A tryptophan on a beta strand, with a phenylalanine, a tyrosine and several charged residues nearby, marks one patch of a bacterial rhodanese-related sulfurtransferase. That protein is the target here, and the binder is a nanobody. All the structures and outcomes below are computed, and none has been measured in a lab.

Target sequence: MSNLLTSLQNWYKSKCDGVWEHSYGIEIDTLDNPGWRVSLSGENNKKNINIFLERSDKNWVSIKADSNEFVAYGGIDNLDEMLHHALIWIKNEKIVLDD

Starting nanobody: EVQLVESGGGVVQPGGSLRLSCAASGFTFSYYYMYWYRQAAGIERELIASINSGGSTEYVDSVKGRFTISRDNSENTMYLQMNSLRAEDTGLYYCARALVTPRGSHVPPPGIEIYWGQGTLVTVSS

Folding the sequences together gives this model.
Amino acid sequence: MSNLLTSLQNWYKSKCDGVWEHSYGIEIDTLDNPGWRVSLSGENNKKNINIFLERSDKNWVSIKADSNEFVAYGGIDNLDEMLHHALIWIKNEKIVLDD
Amino acid sequence: EVQLVESGGGVVQPGGSLRLSCAASGFTFSYYYMYWYRQAAGIERELIASINSGGSTEYVDSVKGRFTISRDNSENTMYLQMNSLRAEDTGLYYCARALVTPRGSHVPPPGIEIYWGQGTLVTVSS
């Protein structure tokens, strides 16, 4: 596995220019009905993602991204998966919906 | 499959009471915040009450003090006790589960998936 944390760090580093980071960035939060929220903002011309997979109450993702912003929610078990999709979005790779 | 089935609606005089129930299946009920929404004719659905998994509740001002939301996690059931009913309370009442609730807020994020029951009709008429 490439190090997901290092890859996200490198992305953030590449975006910082003294202006961008005052409005945009990355957030990783926990949810009250448990799970995770991951958001990345401040991009352009990225491919859309629309994934909703509900495998169980601990194992689900709802990932929506447009050309500028990535927002994912997921279950307790899904942080690594959500970060992987964020990295695909950063790299402008196409995601096929699998419902 | 997530299923929500409301019951307990009916016709009642102003000042009367009704108790609505929502039977839930297809998910781990105790994980999720649960909601009651209502819809009067010609109006969008309105969130009126919410309850988190631990029993903490929130209400819109128009029902506060008159309606009480509750849940029984062992029976996978949510309730709405409606007292002092008014004509403006007439409408379809929906049980709902949102996919997520952000920490510190009972209100579902805009655009998040919401699972709905079919609704139960409450008519308050003199």
């Amino acid at each position: 596995m490439s190090n997901l944390l290092t890859s996200l760090q490198n992305w953030y580093k590449s975006k910082c220019d003294g202006v961008w980071e005052h409005s945009y960035g990355i957030e990783i939060d926990t949810l009250d009905n448990p799970g995770w929220r991951v958001s990345l903002s401040g991009e352009n011309n990225k491919k859309n993602i629309n994934i909703f997979l509900e495998r169980s109450d601990k194992n689900w993702v709802s990932i929506k991204a447009d050309s500028n912003e990535f927002v994912a929610y997921g279950g307790i078990d899904n942080l690594d998966e959500m970060l992987h999709h964020a990295l695909i979005w950063i790299k402008n790779e196409k995601i096929v919906l699998d419902d | 499959e997530v299923q929500l089935v409301e019951s307990g609606g009916g016709v009642v005089q102003p000042g009367g009471s009704l108790r609505l129930s929502c039977a839930a299946s297809g998910f781990t009920f105790s994980y999720y915040y649960m909601y009651w929404y209502r819809q009067a004719a010609g109006i969008e659905r309105e969130l009126i009450a919410s309850i988190n998994s631990g029993g903490s509740t929130e209400y819109v001002d128009s029902v506060k003090g008159r309606f009480t939301i509750s849940r029984d996690n062992s029976e996978n059931t949510m309730y709405l006790q409606m007292n002092s009913l008014r004509a403006e309370d007439t409408g379809l009442y929906y049980c709902a589960r949102a996919l997520v609730t952000p920490r510190g807020s009972h209100v579902p994020p805009p655009g998040i998936e919401i699972y709905w029951g079919q609704g139960t009709l409450v008519t308050v008429s003199s």

At each step, a script mutates the working design, meaning the best one so far. Residues are numbered sequentially along each chain, without an antibody numbering scheme, and CDR1 and CDR3 are the nanobody's first and third binding loops.

## Step 1: Arg103

Q: The starting nanobody has no reliable placement on the target, so its contacts are unknown. What does arginine 103 to lysine, in CDR3, do?

A: It scores about the same and is not kept. Trading one positive side chain for another leaves the placement uncertain.

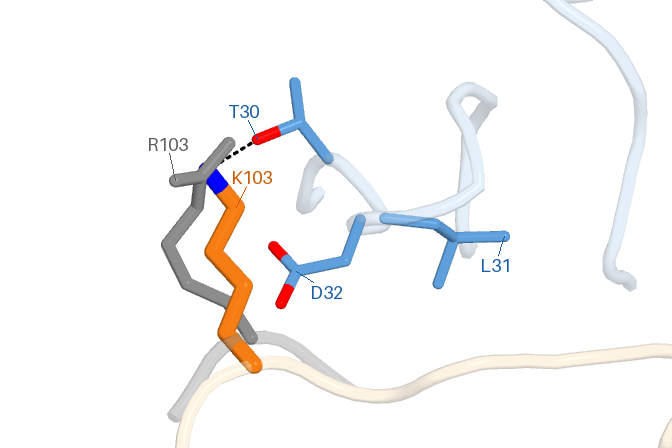
Arginine 103 to lysine, with the old side chain in gray, the new one in orange, and target Thr30, Leu31 and Asp32 in blue. Dashes in these pictures mark polar contacts in a single prediction; the description keeps to bonds found in a majority of the models.

## Step 2: Phe27 and Glu113

Q: What about phenylalanine 27 to histidine in CDR1, together with glutamate 113 to histidine in CDR3?

A: Predicted binding is essentially unchanged, and neither mutation is kept. The model still cannot say where the nanobody sits.

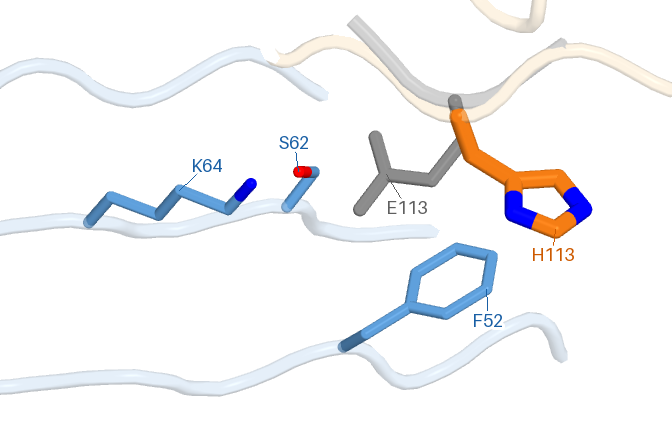
Glutamate 113 to histidine, beside target Phe52, Ser62 and Lys64.

## Step 3: Arg97 and Ala98

Q: How do arginine 97 to serine and alanine 98 to leucine fare at the base of CDR3?

A: The pair scores below the working design and is dropped. Lost charge or added bulk could be responsible, but there are no dependable contacts to consult.

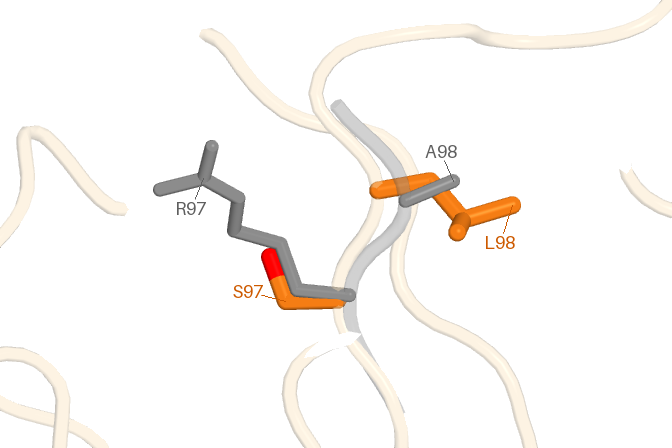
Arginine 97 to serine and alanine 98 to leucine, with the old binder laid onto the new pose and no target residue close enough to draw.

## Step 4: Tyr33

Q: Does tyrosine 33 to histidine, in CDR1, make a difference?

A: Hardly any. The smaller ring brings no clear binding mode, so tyrosine stays.

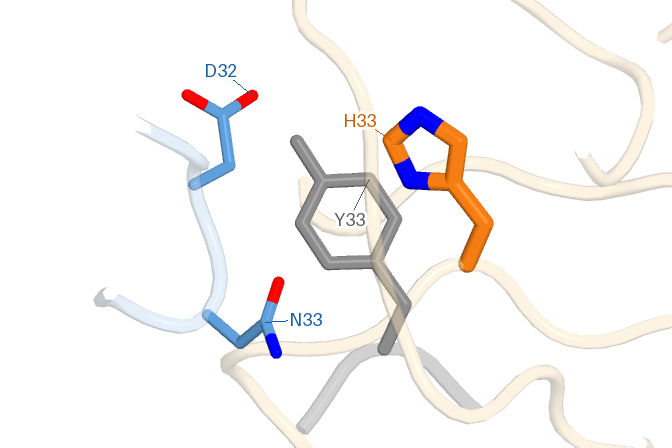
Tyrosine 33 to histidine, near target Asp32 and Asn33.

## Step 5: Glu113

Q: What happens when glutamate 113 to methionine removes a negative charge from CDR3?

A: Predicted affinity holds about level. The complex remains ill defined, and the starting sequence is still the working design.

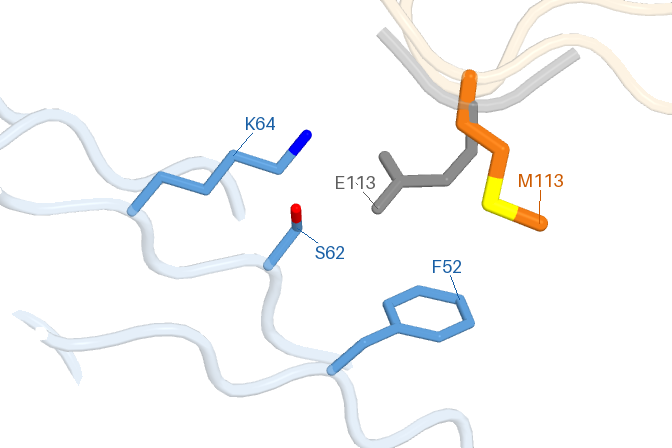
Glutamate 113 to methionine, with target Phe52, Ser62 and Lys64.

## Step 6: Ile112

Q: And one position earlier in CDR3, isoleucine 112 to threonine?

A: Predicted binding is stronger, and the mutation is kept. The nanobody now has a credible placement, with its Thr112 against target Tyr73. A smaller, more polar side chain may suit a partly exposed spot, though this contact alone does not explain why the complex settles.

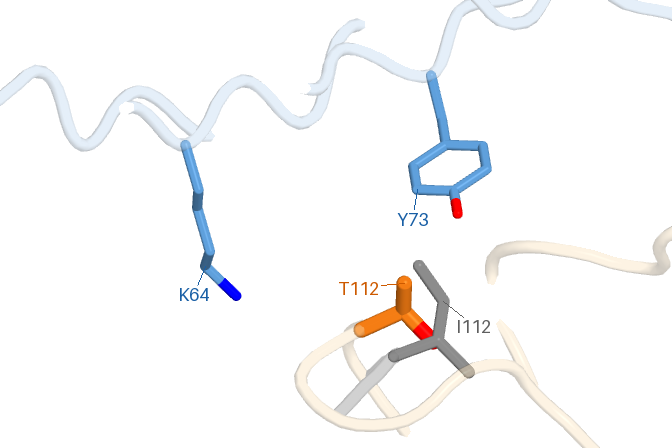
Isoleucine 112 to threonine, near target Lys64 and Tyr73.

## Step 7: Leu99

Q: In CDR3, Leu99 rests against target Phe52 and Trp60 and makes a backbone hydrogen bond to target Asn33. What follows from leucine 99 to glycine?

A: Predicted affinity falls sharply, so leucine stays. The placement becomes uncertain again, probably because glycine offers the aromatic rings no side chain and also loosens the loop.

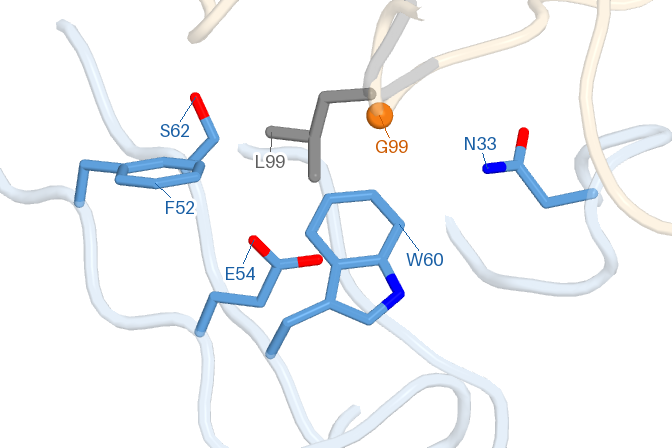
Leucine 99 to glycine, among target Asn33, Phe52, Glu54, Trp60 and Ser62.

## Step 8: Glu113

Q: The nanobody's Glu113 now touches target Phe52, hydrogen-bonds to target Ser62 and forms a salt bridge with target Lys64. How does glutamate 113 to isoleucine score?

A: Far below the working design, and it is discarded. No trustworthy complex emerges, likely because isoleucine can make neither polar interaction. Replacing this glutamate may have cost nothing in steps 2 and 5 because there was no settled interface to lose.

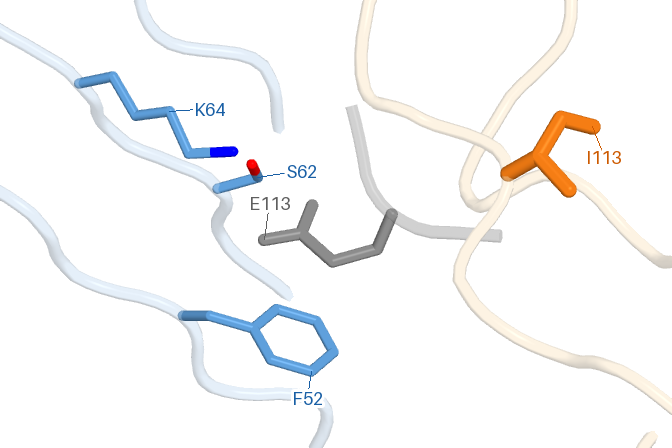
Glutamate 113 to isoleucine, laid onto the earlier design's pose beside target Phe52, Ser62 and Lys64.

## Step 9: Phe27 and Leu99

Q: The nanobody's Phe27 only grazes target Asp57, while its Leu99 lies on target Phe52 and Trp60. What do phenylalanine 27 to asparagine and leucine 99 to glutamate do together?

A: Predicted binding is much weaker, the placement is lost, and both are dropped. Putting a charge against the aromatic patch, near target Glu54, is the likelier cause, although the two effects cannot be separated.

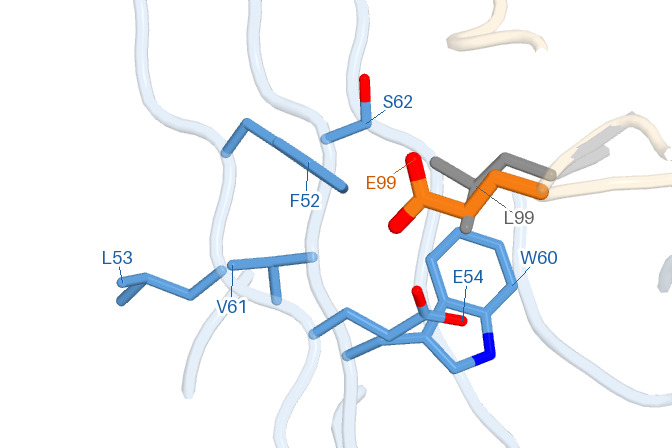
Leucine 99 to glutamate, laid onto the earlier design's pose near target Phe52, Glu54 and Trp60.

## Step 10: Tyr31 and Arg103

Q: In CDR1, Tyr31 leans on target Asp57, and in CDR3, Arg103 touches target Leu31 and Asp32. What comes of tyrosine 31 to lysine plus arginine 103 to lysine?

A: The pair is computed to be favorable, and both join the working design. Lys31 forms a salt bridge with target Asp57. Lys103 keeps arginine's neighbors and adds contact and a hydrogen bond with target Thr30, while the nanobody's Leu99 now also reaches target Glu54. The new charge pairing is a plausible reason, but neither mutation is tested alone in this background.

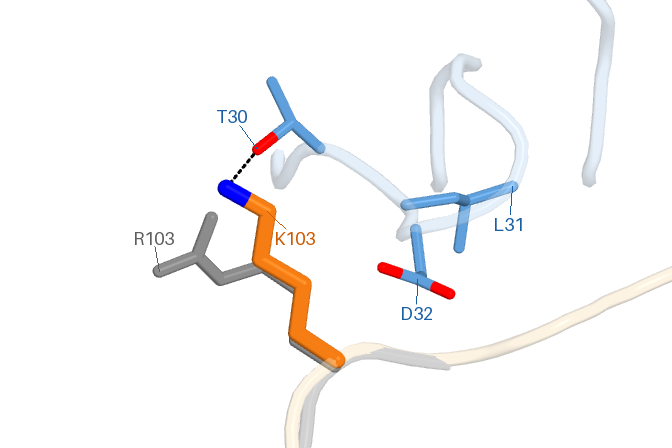
Arginine 103 to lysine, alongside target Thr30, Leu31 and Asp32.

## Step 11: Tyr32

Q: Tyr32 of CDR1 sits against target Asp57 and hydrogen-bonds to it. What is the effect of tyrosine 32 to aspartate?

A: Predicted affinity falls, and tyrosine is retained. The new aspartate makes no lasting contact, presumably being too short and repelled by the target's like charge.

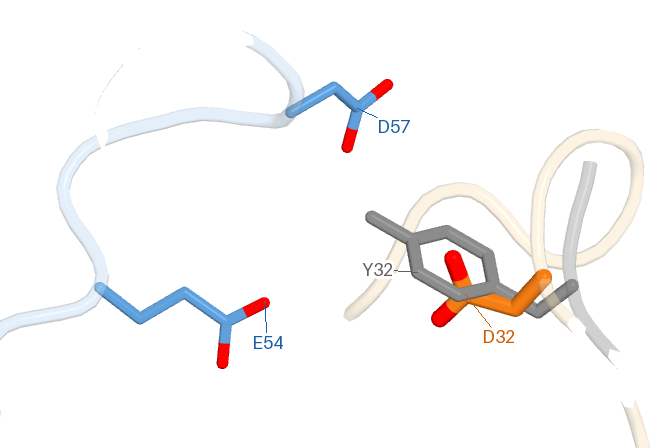
Tyrosine 32 to aspartate, with target Glu54 and Asp57.

## Step 12: Leu99 and Pro109

Q: Within CDR3, Leu99 contacts target Phe52, Glu54 and Trp60, and Pro109 meets target Tyr73. How about leucine 99 to valine with proline 109 to methionine?

A: The result is roughly a tie, and the working design stands. Valine keeps the aromatic contacts and backbone hydrogen bond but loses target Glu54, and methionine still meets target Tyr73. Elsewhere, the nanobody's Thr101 settles against target Asp32 and Asn33, and its Lys103 gains a salt bridge to that aspartate. Both mutated positions seem to tolerate another nonpolar side chain, though gains and losses may cancel.

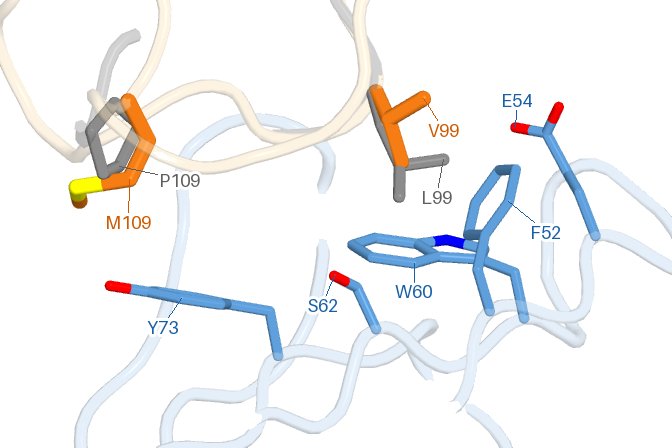
Leucine 99 to valine and proline 109 to methionine, with target Phe52, Glu54, Trp60, Ser62 and Tyr73.

## Step 13: Tyr33

Q: In CDR1, Tyr33 touches target Asp32 and hydrogen-bonds to it. Where does tyrosine 33 to lysine land?

A: Below the working design, so it is set aside. Despite its opposite charge, lysine finds no stable partner on the target. The rigid tyrosine ring probably holds a hydrogen-bond donor where a flexible chain does not stay.

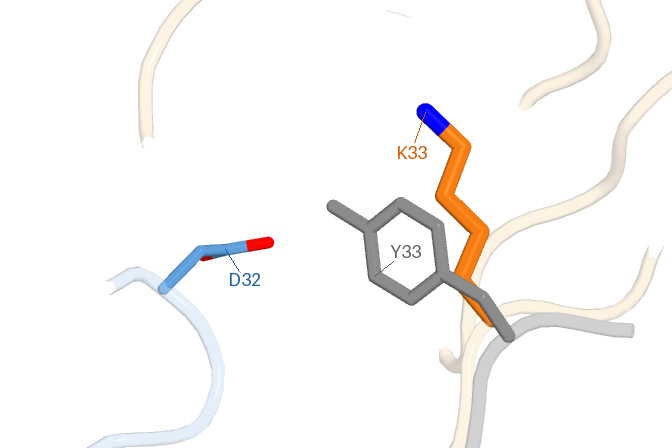
Tyrosine 33 to lysine, next to target Asp32.

## Step 14: Thr101

Q: Thr101 of CDR3 hydrogen-bonds backbone to backbone with target Asp32, and to target Asn33 through both backbone and side chain. What does threonine 101 to histidine bring?

A: Predicted affinity rises, and histidine is carried forward. It gives up the side-chain hydrogen bond, keeps the backbone ones and lies against both target residues. The nanobody's Lys103 also gains a salt bridge with target Asp32. The ring may help CDR3 fit this target loop more closely.

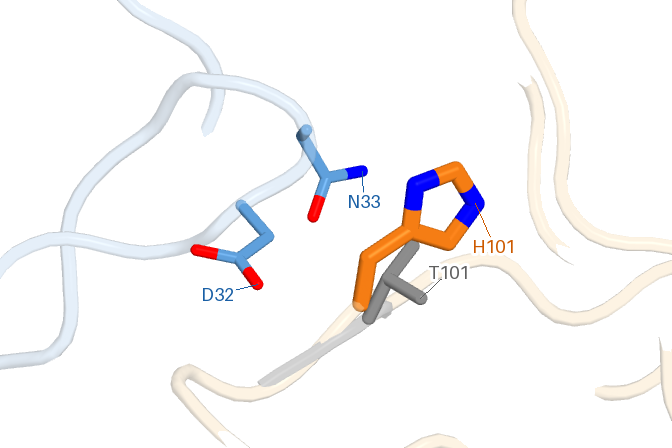
Threonine 101 to histidine, beside target Asp32 and Asn33.

## Step 15: Glu113

Q: The nanobody's Glu113 still engages target Phe52, Ser62 and Lys64. How does glutamate 113 to isoleucine fare in the updated working design?

A: It is computed to be unfavorable, though less severely than in step 8, and is not kept. Isoleucine retains the contact with target Phe52 but loses the hydrogen bond and salt bridge. The mutations adopted since then may be what keeps the nanobody in place.

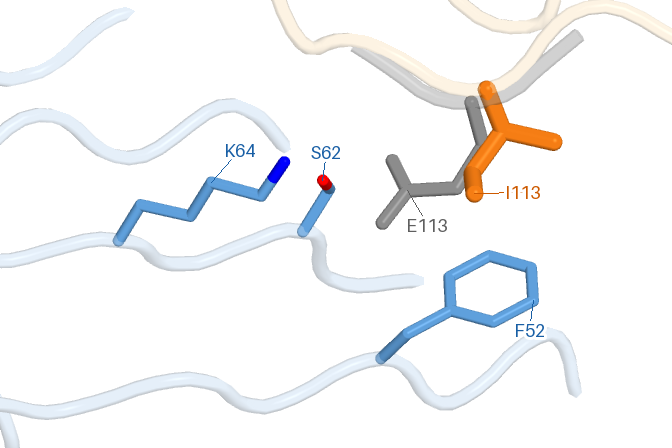
Glutamate 113 to isoleucine, facing target Phe52, Ser62 and Lys64.

## Step 16: His101

Q: The nanobody's His101 lies along target Asp32 and Asn33, with backbone hydrogen bonds to both. What happens with histidine 101 to serine?

A: Predicted binding is weaker, so histidine remains. Serine makes the same kinds of contact, and the nanobody's Gly104 even adds a backbone hydrogen bond to target Asp32. The contacts do not explain the loss, although histidine's larger surface could account for its advantage over both serine and threonine.

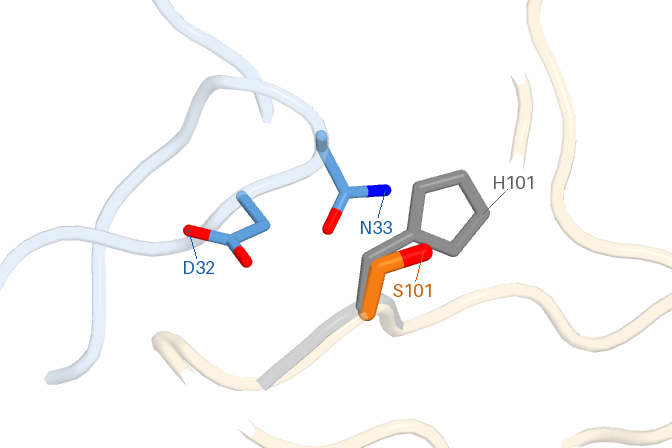
Histidine 101 to serine, with target Asp32 and Asn33.

## Step 17: Arg97 and Lys103

Q: In CDR3, Arg97 forms a salt bridge with target Glu54, as Lys103 does with target Asp32. What results from arginine 97 to asparagine and lysine 103 to histidine?

A: Predicted affinity falls steeply, and neither is kept. The model can no longer place the nanobody reliably. Largely neutral side chains probably forfeit both charge pairings, but each mutation's share is unknown.

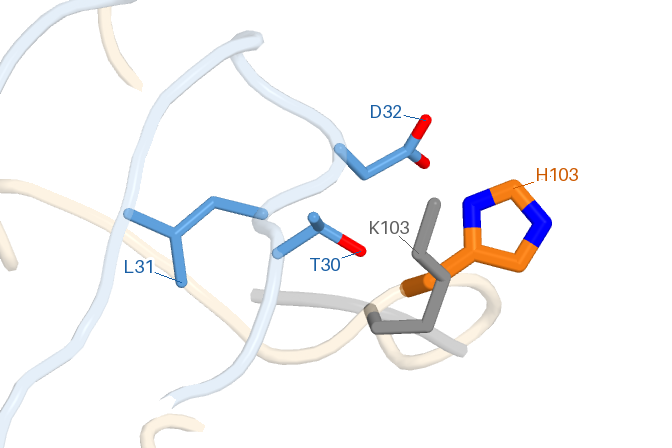
Lysine 103 to histidine, near target Thr30, Leu31 and Asp32.

## Step 18: Glu113

Q: With the nanobody's Glu113 touching target Phe52 and bonded to target Ser62 and Lys64, what does glutamate 113 to valine do?

A: It scores far below the working design and is rejected. Valine makes no persistent contact with the target. The nanobody's Ile114 picks up target Phe52, while its Thr28 loses a hydrogen bond to target Asp57. This suggests that removing the glutamate's polar links can shift the interface as far away as CDR1.

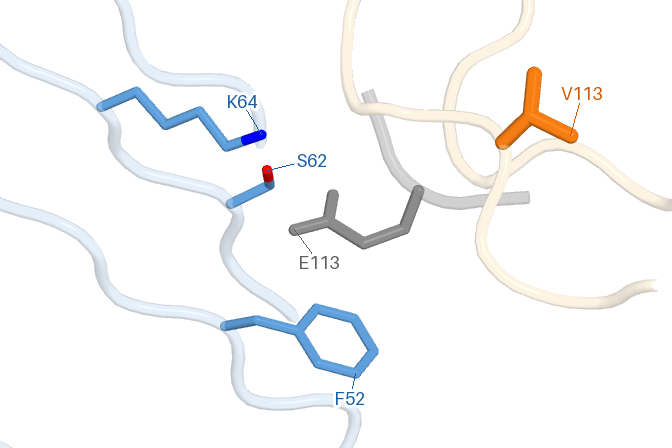
Glutamate 113 to valine, with target Phe52, Ser62 and Lys64.

## The resulting design

The best design is the one from step 14, carrying tyrosine 31 to lysine, threonine 101 to histidine, arginine 103 to lysine and isoleucine 112 to threonine. It scores far above the start, and its interface is predicted with moderate confidence.

Final nanobody: EVQLVESGGGVVQPGGSLRLSCAASGFTFSKYYMYWYRQAAGIERELIASINSGGSTEYVDSVKGRFTISRDNSENTMYLQMNSLRAEDTGLYYCARALVHPKGSHVPPPGTEIYWGQGTLVTVSS

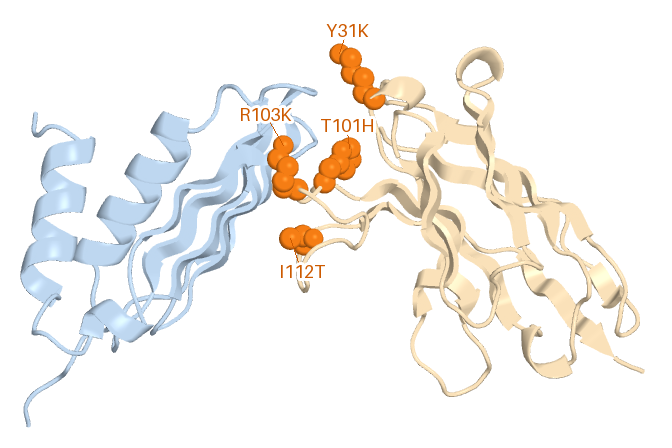
The whole final complex, with the target in pale blue, the binder in pale orange and the side chains that differ from the start as orange spheres.

## What this target wants

On the target's strands, the predictions favor a nonpolar side chain at nanobody position 99 to cover target Phe52 and Trp60. Leucine serves, and valine appears tolerable. They also favor threonine over isoleucine at 112, which joins the nanobody's Val100 and Pro109 around target Tyr73, and glutamate at 113 to reach target Ser62 and Lys64.

Facing the target's acids, they favor well-placed positive charges and hydrogen-bond donors. The nanobody's Lys31, Arg97 and Lys103 pair with target Asp57, Glu54 and Asp32, respectively, though the support for each comes from double mutations. Tyrosines are preferred at nanobody positions 32 and 33, and histidine at 101, where CDR3 bonds to the backbone of a target loop.

The predictions argue against glycine, and probably an acid, at nanobody position 99, against isoleucine or valine at 113, and against aspartate at 32, serine at 101 or removing the charges at 97 and 103 together. Lysine at 33 is disfavored too, which suggests that a complementary charge helps only where it can hold on to its partner.